Mutational analysis of a nanobody against a PilZ domain-containing protein

The target is a PilZ domain-containing protein from Bacillaceae.

Target sequence: MADERRIEPFRYSFNEPLPGFYNKKLSPNISGPLQVKDISLNGLRFSCDENPDLSMKDEVLLSFIYHKETYSAEGRIIWISSDNRTMTCGVNVFMFPESLRNEIYRLGESLNKNKNFI

Starting nanobody, numbered sequentially along the chain: QVQLVESGGGLVQAGGSLRLSCAASESLSSNYWMGWFRQAPGPEREFVATIDLRSDSPYYRNSVKGRFTISRDNAKNTVYLQMNNMKPEDTAVYYCAAIKYATSAADWADVYWGQGTQVTVSS

In silico complex, binder last:
């Protein structure tokens, strides 16, 4: 039986963070602008202004713009790091829309091709 | 449906200033976010500046910080982009955007684009 090794998901870091918006799923008035810093097939990392009402394990709805398309994602915050007045959150995304999954996959293929040219 | 009317584009010399305006056809509720994006020749439309209509929090791409200022006039449903110390790399078609936030898993985010206004910075 072949040994199946888990493939670590690549994480694409945007040269310019993508503009977006978060809200808490169960308390939608707890919301604010965000910047998506990187993305993978499992989740994303965003930054925002410090918000004490945003906590570990909160479920969030995320909206952001890449090129000229809007994307939405739903997930749970799995870590938070605060520095000065900025909060950085890692999100485990429950489901990406198919168009976004396809774009993430294309970004990963581009990185792998660059790595193979040594 | 939200319609956006842009104005203020044109030709400017490097180091000059230009002010863009974007009027929304109707009063936008606080679950909207507005901004400016630009597209030079090529496939990508990049954000320039955005402003949250609820908190008035602005966000800028790094290359325009300190040179561009986004602001709004609630009474006129209008968002402005003041562009100072312009550089040839700022040359692009500038698009106004109004973005509706997703408020539930069944309520998708959406974006409404203006028609675009050409900005050309000559050396």
């Amino acid at each position: 039986m072949a040994d199946e090794r888990r493939i670590e998901p690549f994480r694409y870091s945007f040269n310019e963070p993508l503009p977006g918006f978060y809200n808490k799923k169960l308390s939608p008035n707890i919301s604010g602008p965000l910047q998506v810093k990187d993305i993978s097939l499992n989740g994303l990392r965003f930054s925002c202004d410090e918000n004490p009402d945003l906590s570990m394990k909160d479920e969030v709805l995320l909206s952001f713009i890449y090129h000229k398309e809007t994307y939405s994602a739903e997930g749970r915050i799995i870590w938070i790091s605060s520095d000065n007045r900025t909060m950085t959150c890692g999100v485990n995304v429950f489901m990406f829309p198919e168009s976004l999954r396809n774009e993430i996959y294309r970004l990963g293929e581009s990185l792998n091709k660059n790595k193979n040219f040594i | 449906q939200v319609q956006l009317v842009e104005s203020g584009g044109g030709l400017v010399q490097a180091g000059g200033s230009l002010r863009l305006s974007c009027a929304a056809s109707e009063s936008l509720s606080s679950n909207y976010w507005m901004g400016w994006f630009r597209q030079a020749p090529g496939p990508e439309r990049e954000f320039v500046a955005t402003i949250d209509l609820r908190s008035d929090s602005p966000y800028y791409r790094n290359s325009v910080k300190g040179r561009f200022t986004i602001s709004r006039d609630n009474a006129k449903n209008t968002v402005y982009l003041q562009m100072n110390n312009m550089k040839p790399e700022d040359t692009a078609v500038y698009y106004c955007a109004a973005i509706k936030y997703a408020t539930s898993a069944a309520d998708w985010a959406d974006v409404y684009w203006g028609q675009g206004t050409q900005v050309t910075v000559s050396s």

All structures and mutational effects described here are computed predictions rather than measurements.

1. Versus the starting design, the first parent, S57->A + I99->A is predicted to bind far worse. In the parent, S57 in CDR2 only grazes target P33, while I99 in CDR3 rests against target I65. Loss of that hydrophobic contact is a plausible cause, but the mutations come together and the variant cannot be placed reliably on the target. The parent stays.

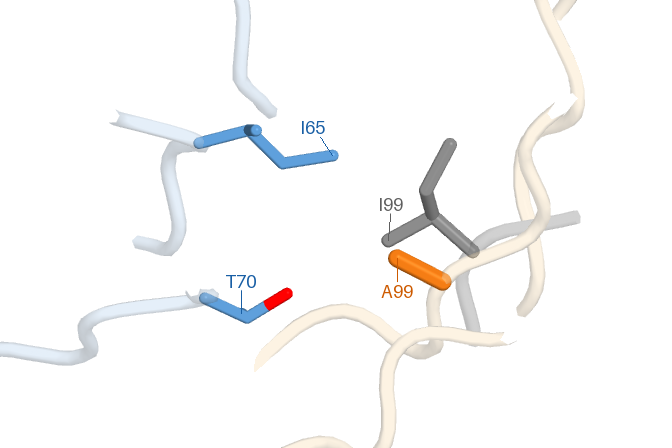
I99->A near target I65 and T70, with the old side chain gray, the new one orange and target residues blue. The close-ups each come from a single predicted structure, whose polar contacts are dashed; some don't hold up in repeat predictions, and the text doesn't count them.

2. If A105->S + A109->P + D110->K is engineered into CDR3, the target is expected to find the binder a tighter partner. A105 only brushes target L61 and E74, whereas serine hydrogen-bonds to E74. A109 makes backbone hydrogen bonds to target T70 and S72; proline keeps the first and lies against target S63, T70, Y71 and S72. Binder residue 110 remains marginal to target T70. The new polar contact and a snug, stiffer loop may both help, although neither is isolated. This variant becomes the parent.

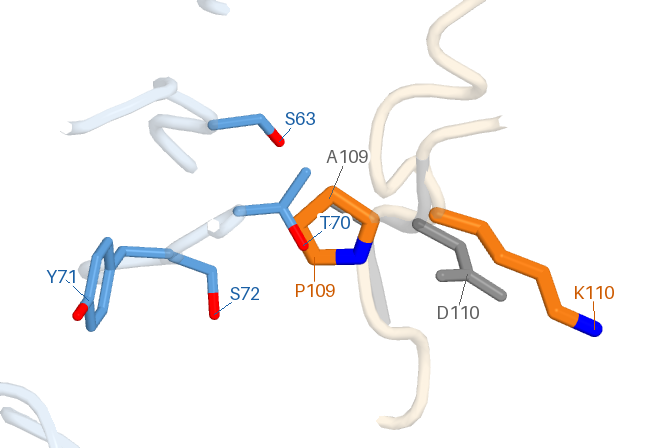
A109->P + D110->K beside target S63, T70, Y71 and S72.

3. W108->K improves predicted binding. The CDR3 tryptophan leans on target P97, while the lysine has no lasting partner, so the contacts do not explain the gain. A flexible, charged side chain may simply suit this position better than a bulky aromatic one. The mutation is carried forward.

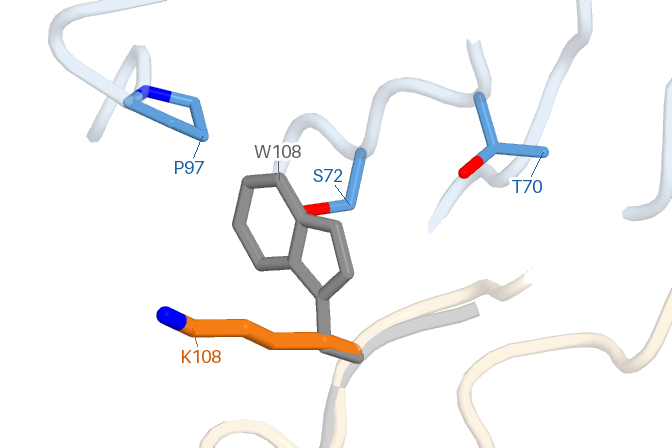
W108->K with target T70, S72 and P97.

4. The complex bearing Y101->I + S105->T + K110->L is predicted to be far looser than with the parent. Within CDR3, isoleucine still meets target F21, threonine touches target E74 without serine's hydrogen bond, and leucine loses lysine's faint contact with target T70. Elsewhere, binder R61 loses its salt bridge to target E16, and binder A102 its contact with target L61 and backbone bond to target S63. The lost polar interactions may matter, but no single mutation can be blamed. None is kept.

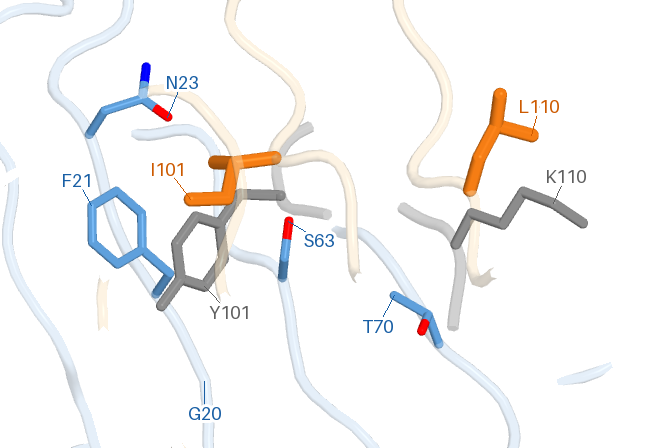
Y101->I + K110->L among target G20, F21, N23, S63 and T70.

5. The R54->G variant shows reduced predicted binding. This CDR2 arginine hydrogen-bonds to both the backbone and side chain of target S31, on a strand. Glycine makes no stable contact, so it probably removes a polar anchor and may also loosen the loop. R54 is retained.

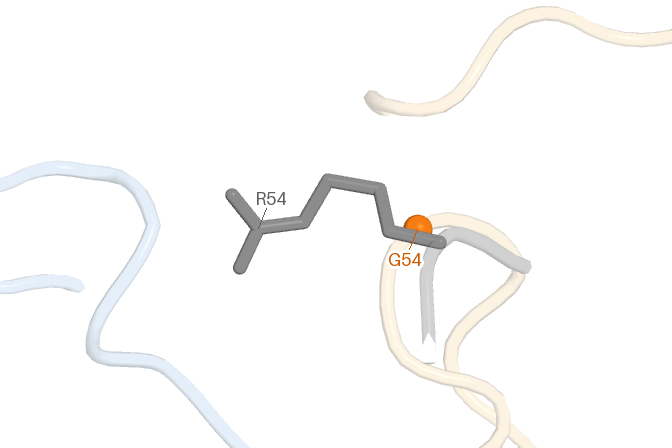
R54->G, with the old binder laid onto the new pose and no target residue close enough to draw.

6. The T50->M variant looks, as modelled, like a worse binder than the parent. Both side chains at this CDR2 position sit against target P19, and binder Y59 even gains a contact with target P33 and a hydrogen bond to target D49. These contacts leave the decline unexplained, though a long, flexible methionine may fit less well than compact threonine. The parent is unchanged.

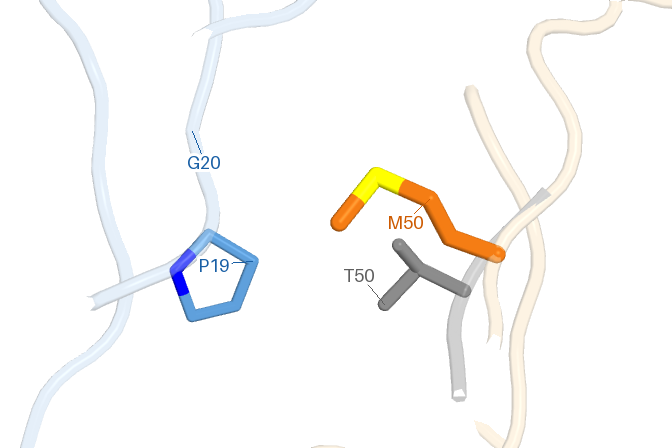
T50->M next to target P19 and G20.

7. Versus the parent, I99->W + P109->H is computed to bind far worse. The tryptophan reaches beyond target I65 to G20, F21 and S63, hydrogen-bonding to the last. The histidine leaves target T70, Y71 and S72 to lie along L61, L62 and S63, bonding to target N23 and S63. The binder shifts, and its W33 moves from target P19, G20 and I65 to S31, G32 and P33. The added CDR3 bulk apparently displaces a better arrangement, and both mutations are dropped.

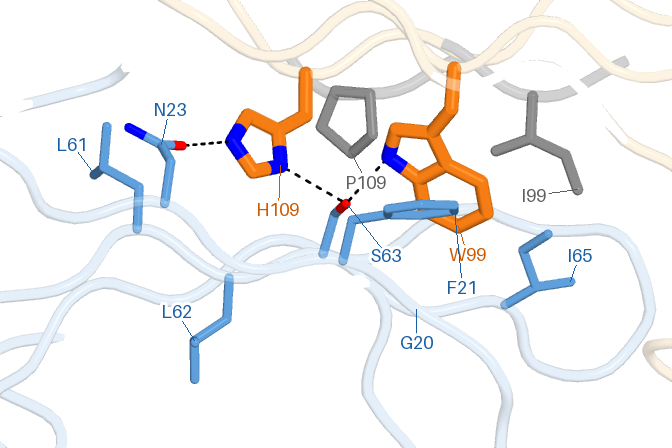
I99->W + P109->H amid target G20, F21, N23, L61, L62, S63 and I65.

8. If W33->F + D52->T is introduced, the target is predicted to find the binder a tighter partner. In CDR1, phenylalanine preserves tryptophan's contacts with target P19, G20 and I65; in CDR2, threonine preserves aspartate's contact with target P33. Both positions release target F21. A smaller ring and an uncharged side chain may suit this largely nonpolar surface, although their contributions cannot be separated. Both pass into the parent.

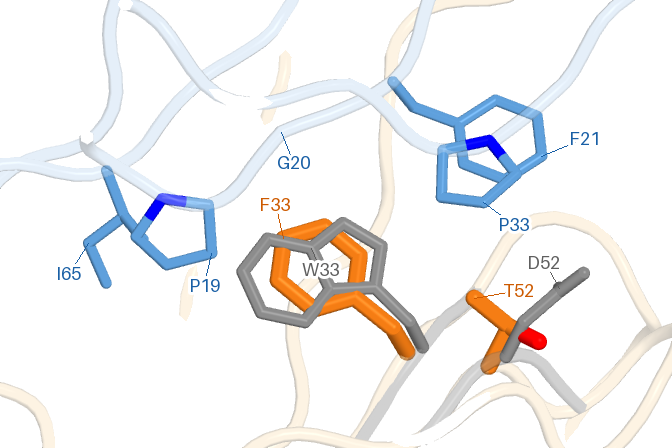
W33->F + D52->T with target P19, G20, F21, P33 and I65.

9. T50->S + Y101->V + S104->V weakens predicted binding. Lacking threonine's methyl group, serine scarcely reaches target P19. V101 keeps the contact with target F21 and adds S63, while binder residue 104 remains at the fringe of target L61. Binder T52 gains target F21, but binder Y59 loses target P19 and its bond to the P17 backbone, and binder N62 no longer rests against target E16. Thinner packing around target P19 may contribute. The parent stands.

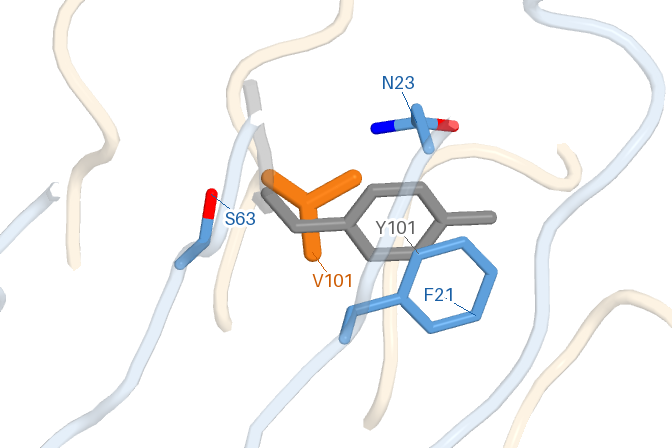
Y101->V near target F21, N23 and S63.

10. The complex bearing T50->Y + A102->I + P109->Q is expected to be much looser than with the parent. Tyrosine keeps target P19 and adds P33, along with bonds to the target backbone at G20 and L34. In CDR3, however, I102 loses the backbone bond to target S63, and Q109 loses that to target T70 as well as the contact with S72. Binder F33 and Y59 leave target P19 as binder F37 reaches it. The new bonds seem not to repay this rearrangement, and the variant is discarded.

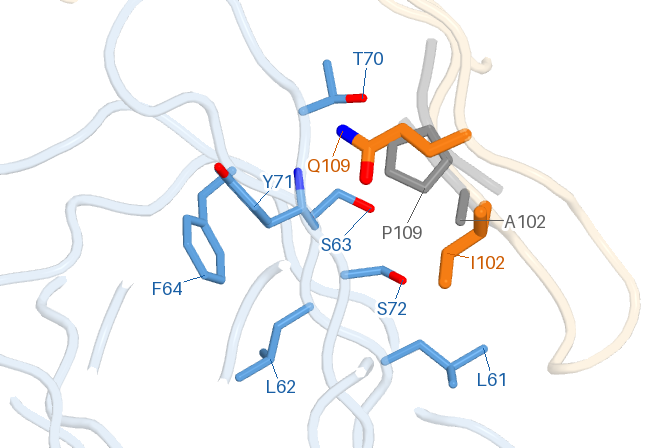
A102->I + P109->Q alongside target L61 to F64 and T70 to S72.

11. The Y101->L + T103->W + S104->W variant shows greatly reduced predicted binding. Leucine maintains contact with target F21. Where T103 only skims target N23, P28 and L61, tryptophan presses against F21 and P28, while W104 remains peripheral. Binder R54 loses a hydrogen bond to target S31. These modest changes hardly account for so large a fall; crowding in CDR3 or loss of the tyrosine ring may contribute. Nothing is carried forward.

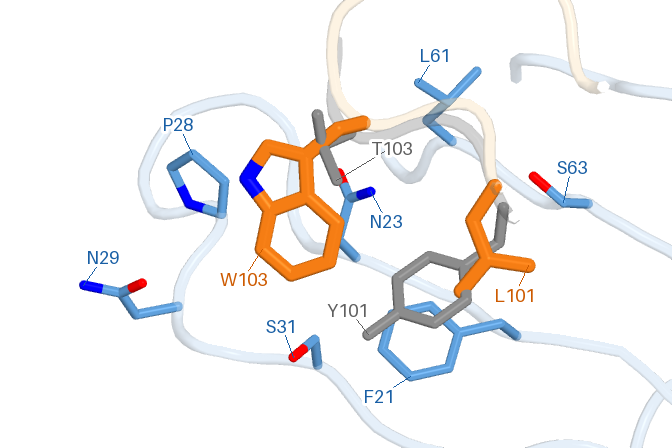
Y101->L + T103->W with target residues including F21, N23, P28 and L61.

12. The K110->E + V111->L variant looks like a worse binder than the parent in the prediction. Glutamate, like lysine, only grazes target T70, and leucine adds target E69 to valine's contacts with I65 and T70. Binder F33 trades target P19 for F21, and binder Y59 loses target P19 and its bond to the P17 backbone. The larger CDR3 side chain or reversed charge may thus disturb the other loops. The parent is kept.

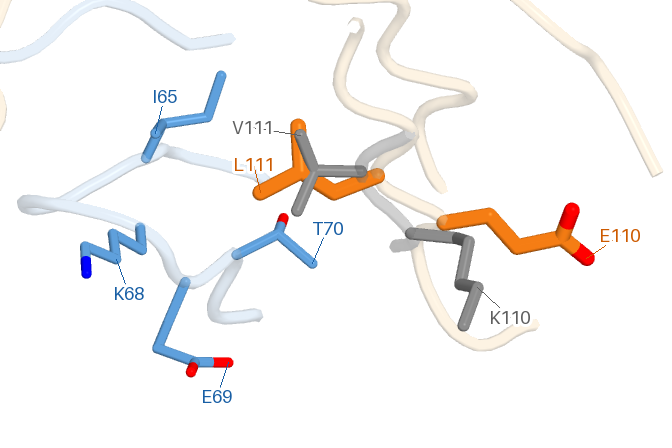
K110->E + V111->L beside target I65, K68, E69 and T70.

13. Versus the parent, F33->L is predicted to bind worse. Phenylalanine spans target P19, G20 and I65, whereas leucine holds none of them steadily. Since tryptophan also covers this patch, the reach and flat face of an aromatic ring appear to matter beyond hydrophobicity alone. F33 stays.

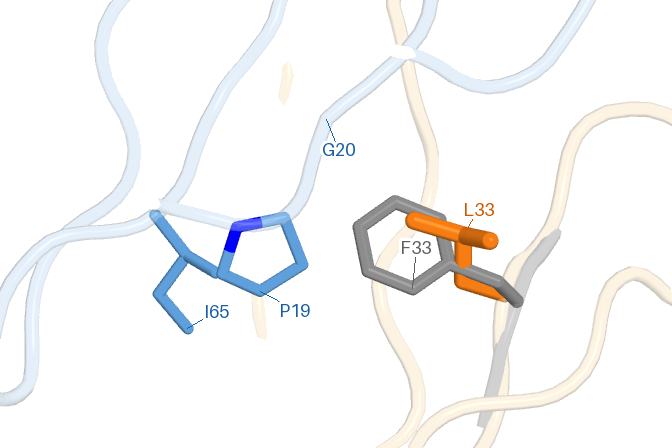
F33->L with target P19, G20 and I65.

14. If F33->L + Y101->V + P109->N is built into the parent, the target is expected to find it a far looser partner. Leucine exchanges phenylalanine's patch for target F21, which valine also touches, as tyrosine does. Asparagine bonds to target S63 and touches T70, but gives up target Y71, S72 and the backbone bond to T70. Binder T50 and Y59 both lose target P19. The fall exceeds that in step 13, suggesting a further cost from one or both CDR3 mutations. The variant is set aside.

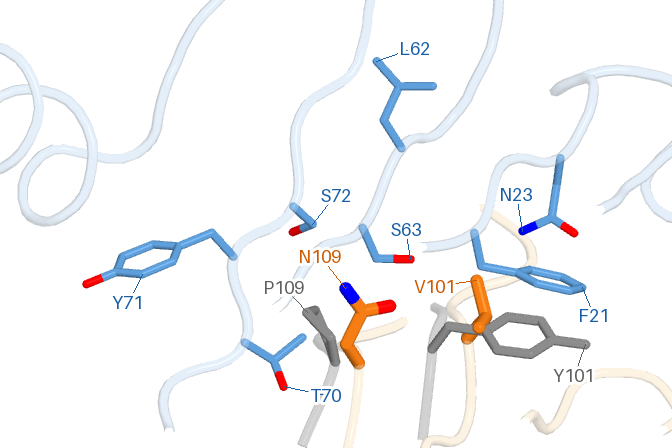
Y101->V + P109->N among target F21, N23, L62, S63 and T70 to S72.

15. Y59->P + A102->P sharply weakens predicted binding. Y59 in CDR2 lies across target P17, P19 and Q35 and bonds to the P17 backbone; proline retains only Q35. P102 keeps the backbone bond to target N23 but loses that to S63, consistent with proline's lack of an amide hydrogen, and also leaves target L61. Binder F33 and V111 both lose target I65. Either proline could be responsible, and neither is adopted.

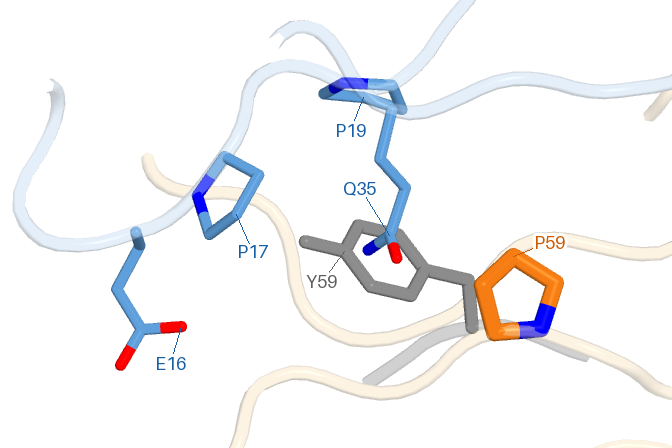
Y59->P near target E16, P17, P19 and Q35.

The best design is the parent established in step 8. It carries W33->F + D52->T + A105->S + W108->K + A109->P + D110->K, has a confidently modelled interface, and is predicted to bind far better than the starting nanobody.

Final sequence: QVQLVESGGGLVQAGGSLRLSCAASESLSSNYFMGWFRQAPGPEREFVATITLRSDSPYYRNSVKGRFTISRDNAKNTVYLQMNNMKPEDTAVYYCAAIKYATSSADKPKVYWGQGTQVTVSS

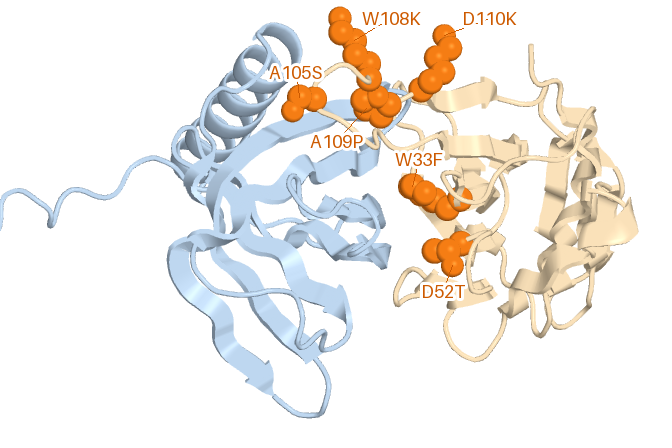
The whole final complex, with the target pale blue, the binder pale orange and side chains that differ from the start as orange spheres.

The predictions favor a binder that closely covers the nonpolar surface formed by target P19, G20, F21, P33 and I65. Single mutations support an aromatic ring at binder position 33 and compact threonine over methionine at 50. Combined mutations suggest, less directly, uncharged T52, aliphatic I99, and tyrosines at 59 and 101. Binder framework residues, including F37, F47 and W113, also contribute contacts but remain untested.

Around this core, the predictions favor binder R54 bonding to target S31, and lysine over tryptophan at binder position 108. Again from combined mutations, they point to a small A102 whose backbone bonds to target N23 and S63, a hydroxyl on S105 directed at target E74, and a rigid P109 against target S63 and T70 to S72. They disfavor variants that trim these anchors or crowd CDR3 with larger side chains, whose new contacts often come at the expense of existing packing and hydrogen bonds.